User: What is the target, and where does the binder sit? These are the sequences.

Target: MVKKSSDLPVMSFADPLSFESWLDDNYTLPGIRLQIAKKNSGVVTISYNEALDVALCYGWVDSQKEALDEKTWLQRFTPRGAKSIWSKVNKDKTEQLITTERMKTPGYQAIEVAKKNGNWDKAYESQSIASLPEDFAIELELP

Starting nanobody: QVQLQESGGGLVQPGGSLRLSCAASGTSIKYNILGWYRQAPGKERELVASINAGGSTTYAESVEGRFTISRDNVKNTLYLQMNSLKPEDTAMYYCRDASYGSWGQGTQVTVSS

This is the structural model for those sequences.
């Protein structure tokens, strides 16, 4: 009987440049589980916010968190799928990364896919609708 | 994936030193979490030391202050410097790439009085 023995690999990076360097060559892989240091643990890793910024530049996104040990935890980062949903938070981060000229080709490709399938505009409108009266939500969904 | 091969084990007197090496091939270990484990006869395999890409290390209480884990990313090699060796350090020592769950074949360390 064959048992799948592994989830995505557990990796660590000291800083954003290390993660960028790795992603330059590996952004087409299925993903990783990234070791992130807890506050005041003394362990050297890239921070969650730094990792998310870098991941978005390469068309990757965060998902599940996992416990690892008393000083660190795991954050899953994977490439966006063809029908990936975009949060307003990640859309705003992505626009900022474009403005500061950090966005990479795979990140632009993920944005183009989202624009073509409507998830780019729908994510912005959906979050705006969520903070607006119901009347605005109905208006924005007209054919 | 990565293939791991340990070397540097052998027979040593109490108080002596050994340096274990673990050569990795097949892929870079630069961003992997790596460790040394050991297993004495009749005992379960236990973690001895680990190191992440940022250089942060963890040691078993029984070896802290005596053993030093390190890595050389150019040579794609993990090391364990073992000083002040004791008879209870006698074990088979295994290199592990914890990122992928890979193990080496092991190298024997024997500390005899």
């Amino acid at each position: 009987m064959v048992k799948k023995s592994s989830d995505l690999p557990v990796m660590s990076f000291a800083d954003p440049l290390s993660f960028e360097s790795w992603l330059d060559d590996n952004y087409t892989l299925p993903g990783i589980r990234l070791q992130i240091a807890k506050k005041n643990s003394g362990v050297v890793t890239i921070s969650y916010n730094e990792a998310l910024d870098v991941a978005l530049c390469y068309g990757w996104v965060d998902s599940q968190k996992e416990a690892l040990d008393e000083k660190t935890w795991l954050q899953r980062f994977t490439p966006r799928g063809a029908k990936s949903i975009w949060s307003k938070v990640n859309k705003d981060k992505t626009e900022q990364l474009i403005t500061t000229e950090r966005m990479k080709t795979p990140g632009y490709q993920a944005i183009e896919v989202a624009k073509k399938n409507g998830n780019w505009d729908k994510a912005y409108e959906s979050q705006s609708i969520a903070s607006l009266p119901e009347d605005f939500a109905i208006e924005l969904e007209l054919p | 994936q990565v293939q791991l091969q340990e070397s540097g084990g052998g027979l040593v007197q109490p108080g002596g030193s050994l340096r274990l090496s673990c050569a990795a091939s097949g892929t870079s270990i630069k961003y992997n979490i790596l460790g040394w484990y050991r297993q004495a006869p009749g005992k379960e395999r236990e973690l001895v030391a680990s190191i992440n890409a940022g250089g942060s290390t963890t040691y078993a209480e029984s070896v802290e202050g005596r053993f030093t884990i390190s890595r050389d990313n150019v040579k794609n090699t993990l090391y364990l410097q073992m000083n002040s060796l004791k008879p209870e350090d006698t074990a088979m020592y295994y290199c592990r790439d914890a990122s992928y769950g890979s193990w080496g074949q092991g190298t024997q360390v024997t500390v005899s009085s």

Reply: The target is a bacteriocin-protection protein from Bacillales, possibly one domain of it. The site includes its loop stretches P9 to A14 and G42 to T45, helix residue W22 and strand residue Q35. Every structure and outcome here is computed, and none is measured. Numbering runs sequentially along each chain, without an antibody scheme.

In the binder's CDR1, Y31 rests against target M11, F13 and W22 and pairs backbones with S12, while I33 meets target V10 and Q35. In CDR2, N52, A53 and S56 supply hydrogen bonds. In CDR3, S99 and Y100 lie along target V10 and P9.

User: Which binds more strongly, N52->M/G55->D/Y100->F or the starting design?

Reply: The starting design is predicted to be far stronger. The variant has no reliable pose. Methionine cannot reproduce binder N52's hydrogen bonds to target Q35 and the V44 backbone, a possible cause, though this round doesn't separate the substitutions.

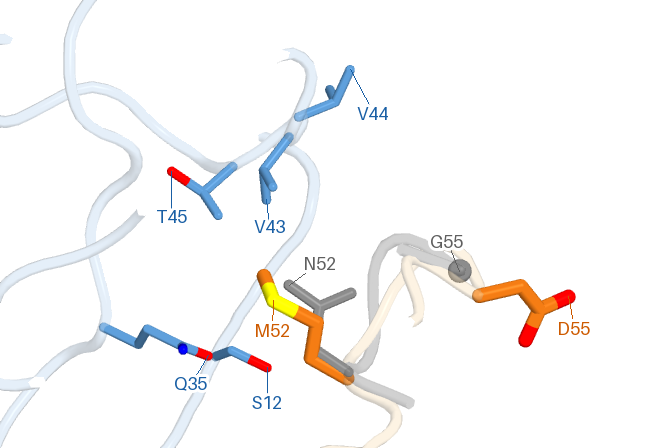
N52->M/G55->D near target Q35 and V44, with old side chains gray, new ones orange and target residues blue. In every panel, a dashed line is a polar contact in that particular model; some don't hold up in repeat predictions, and the text doesn't count them.

User: How does binding shift, if at all, with Y31->T/I33->W/A53->H?

Reply: Predicted binding shifts sharply downward, and no dependable pose emerges. Threonine removes the ring lying against target M11, F13 and W22, while the larger residues may crowd target V10, Q35 and S12. Any of these could contribute.

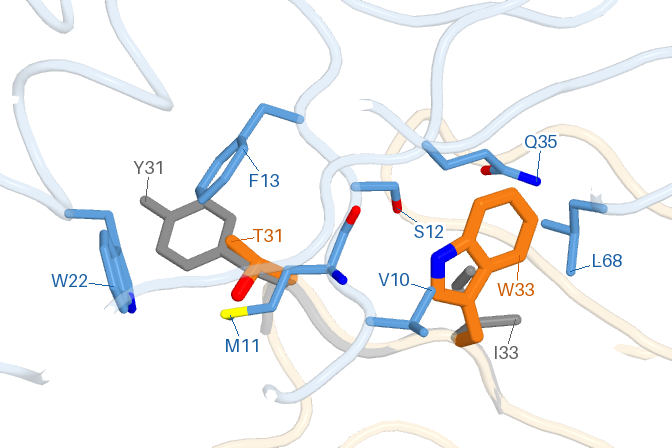
I33->W/Y31->T laid onto the earlier pose, near target V10, M11, F13, W22 and Q35.

User: Does G54->L/S56->L/Y100->W retain, exceed or fall short of the starting design's binding?

Reply: It is predicted to fall far short, and cannot be placed with confidence. Originally, binder G54 grazes target A14 and V44, S56 touches target V43 and hydrogen-bonds to the V44 backbone, and Y100 covers target P9. Added bulk or the missing serine hydroxyl may be responsible.

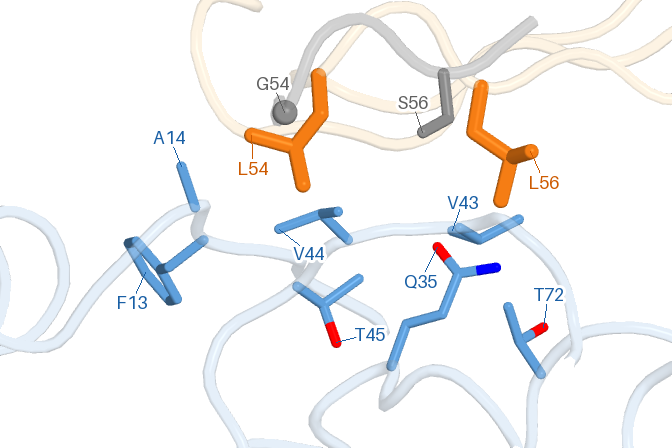
G54->L/S56->L beside target A14, V43 and V44.

User: Would N32->F make a stronger or weaker binder?

Reply: Stronger, by prediction. Asparagine only brushes target M11, whereas phenylalanine packs against it. A nonpolar side chain probably suits this greasy methionine better than an amide does. This variant becomes the working design.

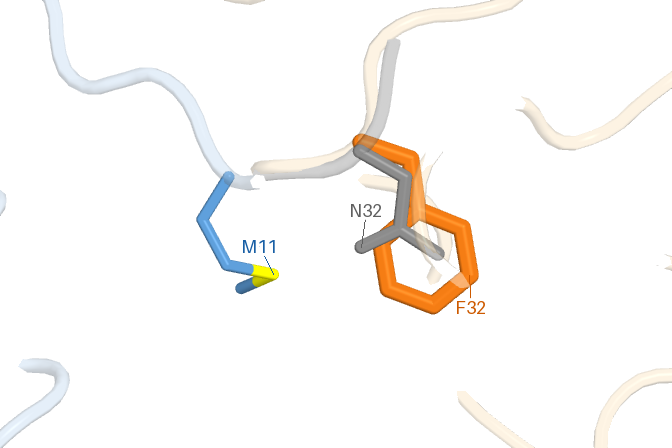
N32->F beside target M11.

User: What is the impact of A98->N/S99->G?

Reply: Predicted binding strength increases, and both substitutions carry forward. Binder position 98 skims target V10 before and after. Glycine keeps the backbone pairing with target V10 but gives up serine's additional hydrogen bond. These contacts don't explain the gain, although glycine may let the loop adopt a more comfortable shape.

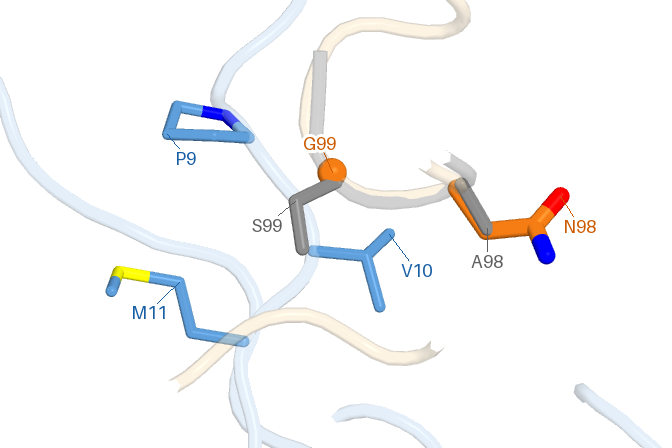
A98->N/S99->G near target P9, V10 and M11.

User: How does Y31->T/N98->V rank against the working design?

Reply: The working design is predicted to bind far more strongly. Threonine preserves contact with target M11 and F13 and the S12 backbone bond, but misses W22 and S18, both of which tyrosine now reaches. Binder V98 has no steady contact, and F32 comes off target M11. Threonine seems too short for this patch, though valine may share the blame.

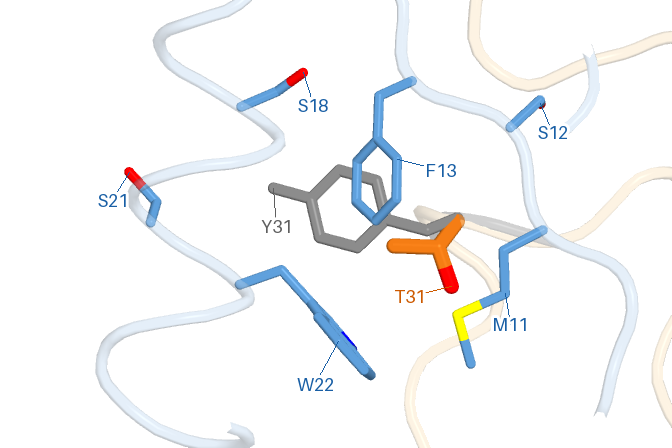
Y31->T among target M11, F13, S18 and W22.

User: Which way does binding move with S56->W/Y100->W?

Reply: Steeply downward in the prediction. Binder W56 reaches target V43 and K71, but both it and binder N52 lack the earlier hydrogen bonds to target V44. Binder W100 stays on target P9 without the backbone bond to target S5 that tyrosine makes at this stage, and Y31 loses target S18. The new packing apparently cannot replace what is lost.

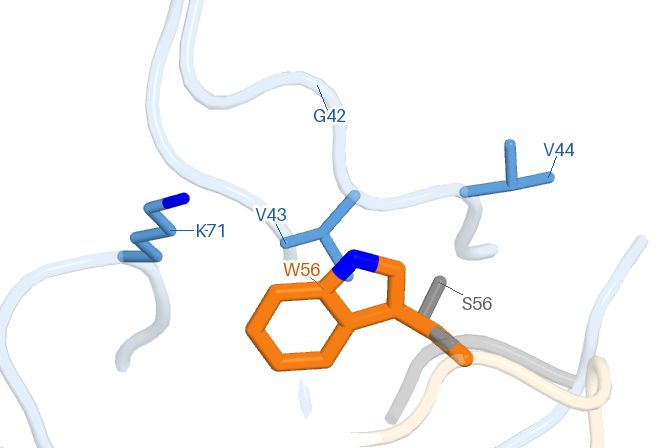
S56->W near target V43, V44 and K71.

User: Does I33->L match the working design's binding, exceed it or fall short?

Reply: It falls short, as modelled. Isoleucine packs against target Q35, while leucine only glances off V10, Q35 and L68. The two are equal in size and both hydrophobic, so the branching probably determines the fit.

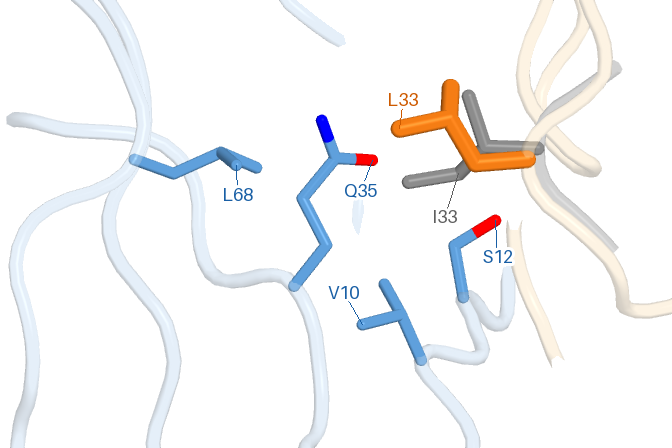
I33->L near target V10, Q35 and L68.

User: Would you call Y100->E stronger or weaker?

Reply: Weaker, by prediction. Glutamate forms a salt bridge with target R33, and binder N98 settles against target V10. However, tyrosine's packing on target P9 and backbone bond with S5 disappear, as does binder G99's pairing with target V10. The charge pair seems insufficient compensation.

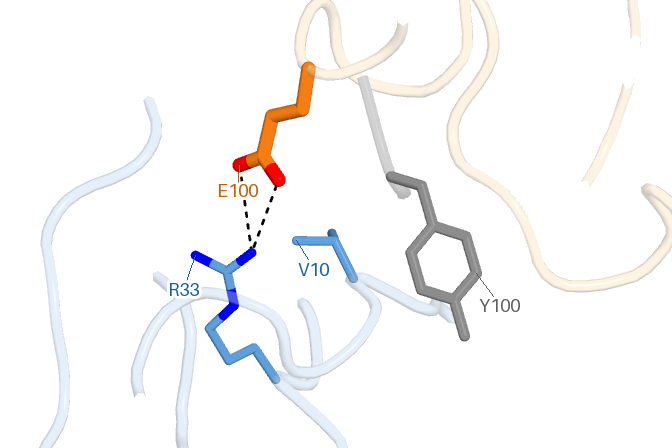
Y100->E near target V10 and R33, with the old binder laid onto the new pose.

User: What does Y31->H/F32->L/L34->M do to binding strength?

Reply: Computed strength increases, so all three join the working design. Histidine keeps a ring against target M11, F13 and W22 and retains the S12 backbone bond, without reaching S18. Binder L32 still packs against target M11, and position 34 has no steady target contact either way. The contacts don't reveal the source of the gain.

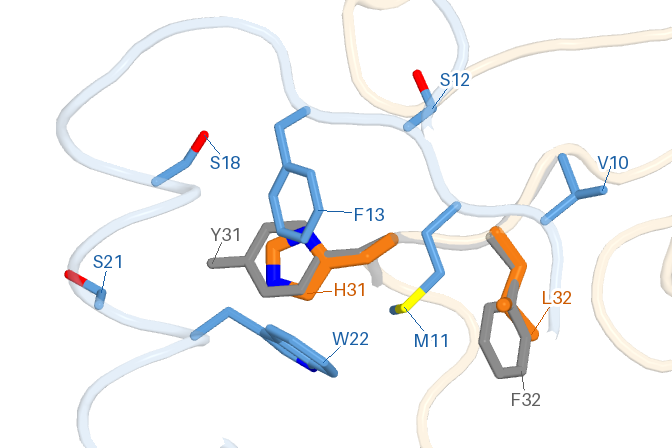
Y31->H/F32->L beside target M11, F13 and W22.

User: Which is stronger, S56->G/G99->L or the working design?

Reply: The working design, by a wide predicted margin. The variant finds no convincing pose. Glycine removes the side chain beside target V43 and V44, while leucine may disturb the close backbone pairing with target V10.

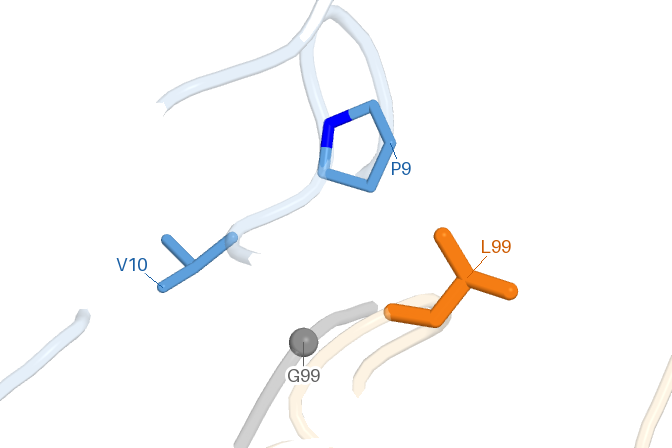
G99->L beside target P9 and V10.

User: How does binding shift with S56->T/G99->D?

Reply: It is predicted to drop greatly, again without a trustworthy pose. Threonine keeps a hydroxyl but adds a branch near target V43, and aspartate brings charge toward nonpolar target P9 and V10. Either could be the problem.

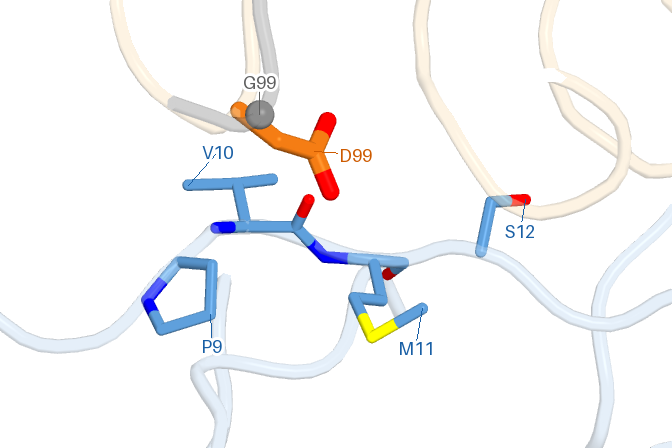
G99->D laid onto the earlier pose, near target P9, V10 and M11.

User: Does H31->Y retain, exceed or fall short of the current binding?

Reply: It is predicted to retain it, and H31 stays. Tyrosine regains target S18, while binder A53 loses its hydrogen bond to target S12. Either ring appears to serve, which suggests the earlier gain owes more to F32->L, L34->M or both.

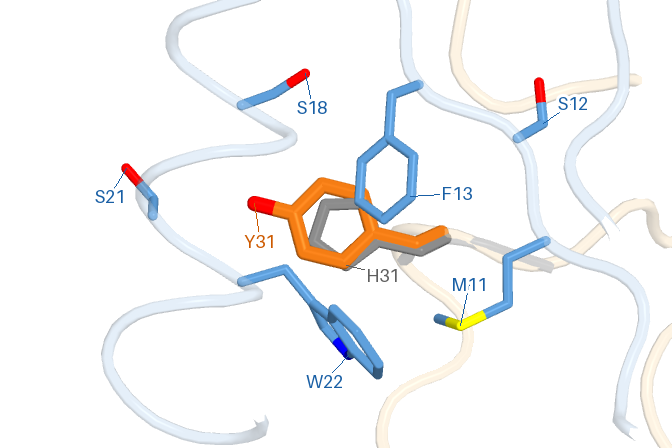
H31->Y among target M11, F13, S18 and W22.

User: Would G54->P/S56->P give a stronger or weaker binder?

Reply: Much weaker, as computed. Both prolines touch target V43, and P54 also reaches target T45. Binder H31 gains a hydrogen bond to target S12, and I33 gains packing on target V10. Yet binder positions 52 and 56 lose their bonds to target V44, and A53 loses its bond to target S12. Rigid prolines, which cannot donate hydrogen bonds, probably disrupt this polar network.

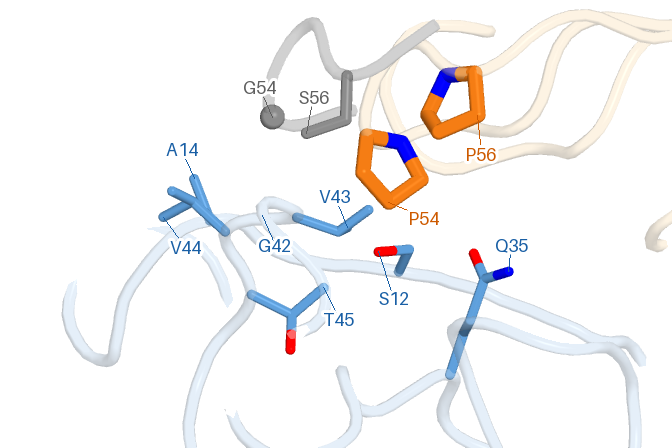
G54->P/S56->P near target S12, V43, V44 and T45.

User: What is the effect of G99->N?

Reply: Predicted binding strength decreases greatly. Asparagine contacts target P9 and V10 and hydrogen-bonds to the V10 backbone, but the backbone-to-backbone pairing is gone, and binder L32 leaves target M11. Glycine probably permits a close approach that this larger residue obstructs.

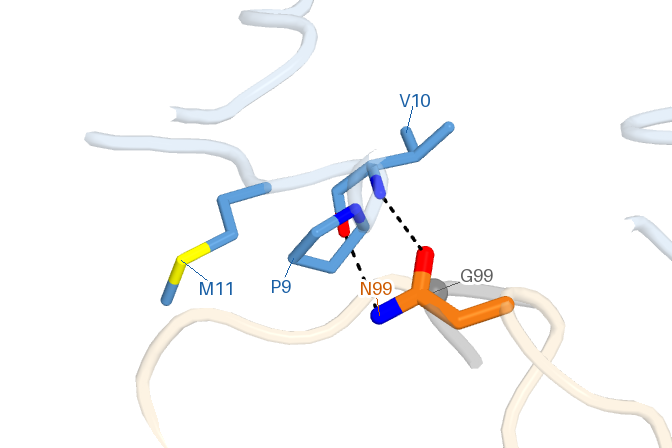
G99->N beside target P9, V10 and M11.

User: How does L32->V/Y100->F rank against the working design?

Reply: The working design is expected to bind more strongly. Valine loses leucine's packing on target M11 and merely brushes V10, while phenylalanine stays on target P9. Valine's shorter reach is the likelier cause, but loss of the tyrosine hydroxyl isn't tested alone.

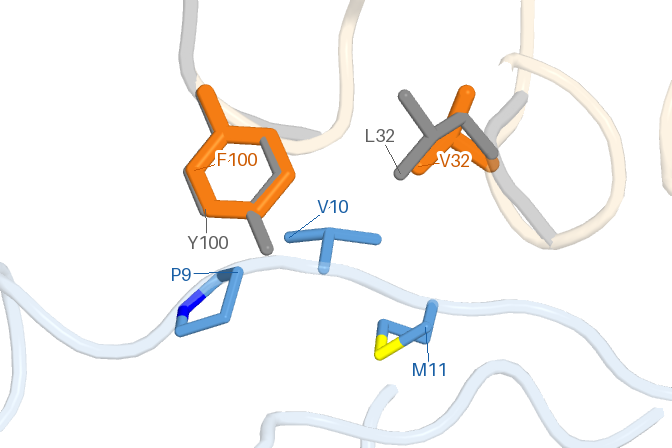
L32->V/Y100->F near target P9, V10 and M11.

User: Which design is best overall, and what does this target want?

Reply: The best carries Y31->H/N32->L/L34->M/A98->N/S99->G. It is predicted to bind far better than the start, with a confidently modelled interface.

Final sequence: QVQLQESGGGLVQPGGSLRLSCAASGTSIKHLIMGWYRQAPGKERELVASINAGGSTTYAESVEGRFTISRDNVKNTLYLQMNSLKPEDTAMYYCRDNGYGSWGQGTQVTVSS

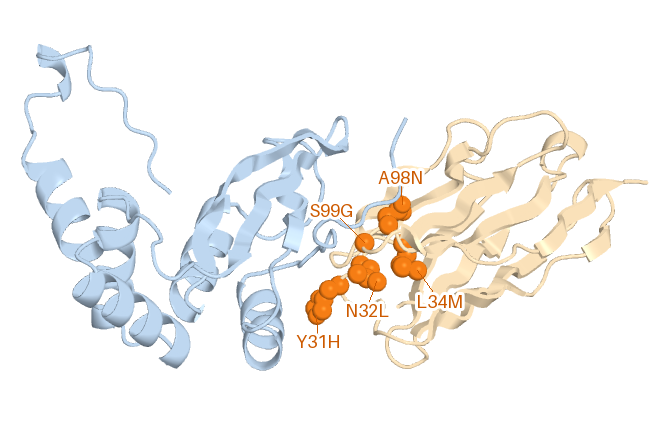
The final complex, with the target pale blue, the binder pale orange and side chains that differ from the start as orange spheres.

In the binder's CDR1, the predictions favor a ring at 31, histidine or tyrosine, against target M11, F13 and W22. They favor a hydrophobic residue at 32 long enough to reach target M11, and isoleucine over leucine at 33, against target Q35.

In CDR2, they favor small or polar residues that preserve hydrogen bonds: N52 to target Q35 and V44, the A53 backbone to target S12, and S56 to target V44. In CDR3, they favor glycine at 99, paired with the target V10 backbone, and tyrosine at 100 over target P9. Binder M34 and N98 come along in successful combinations, but their own value is unresolved.

The predictions disfavor asparagine at 99 and glutamate at 100. From combined substitutions, they also argue against short branched residues at 31 or 32, bulk or proline in CDR2, and leucine or aspartate at 99. New side-chain contacts repeatedly fail to improve predicted binding when they displace hydrogen bonds to the target's loop backbone.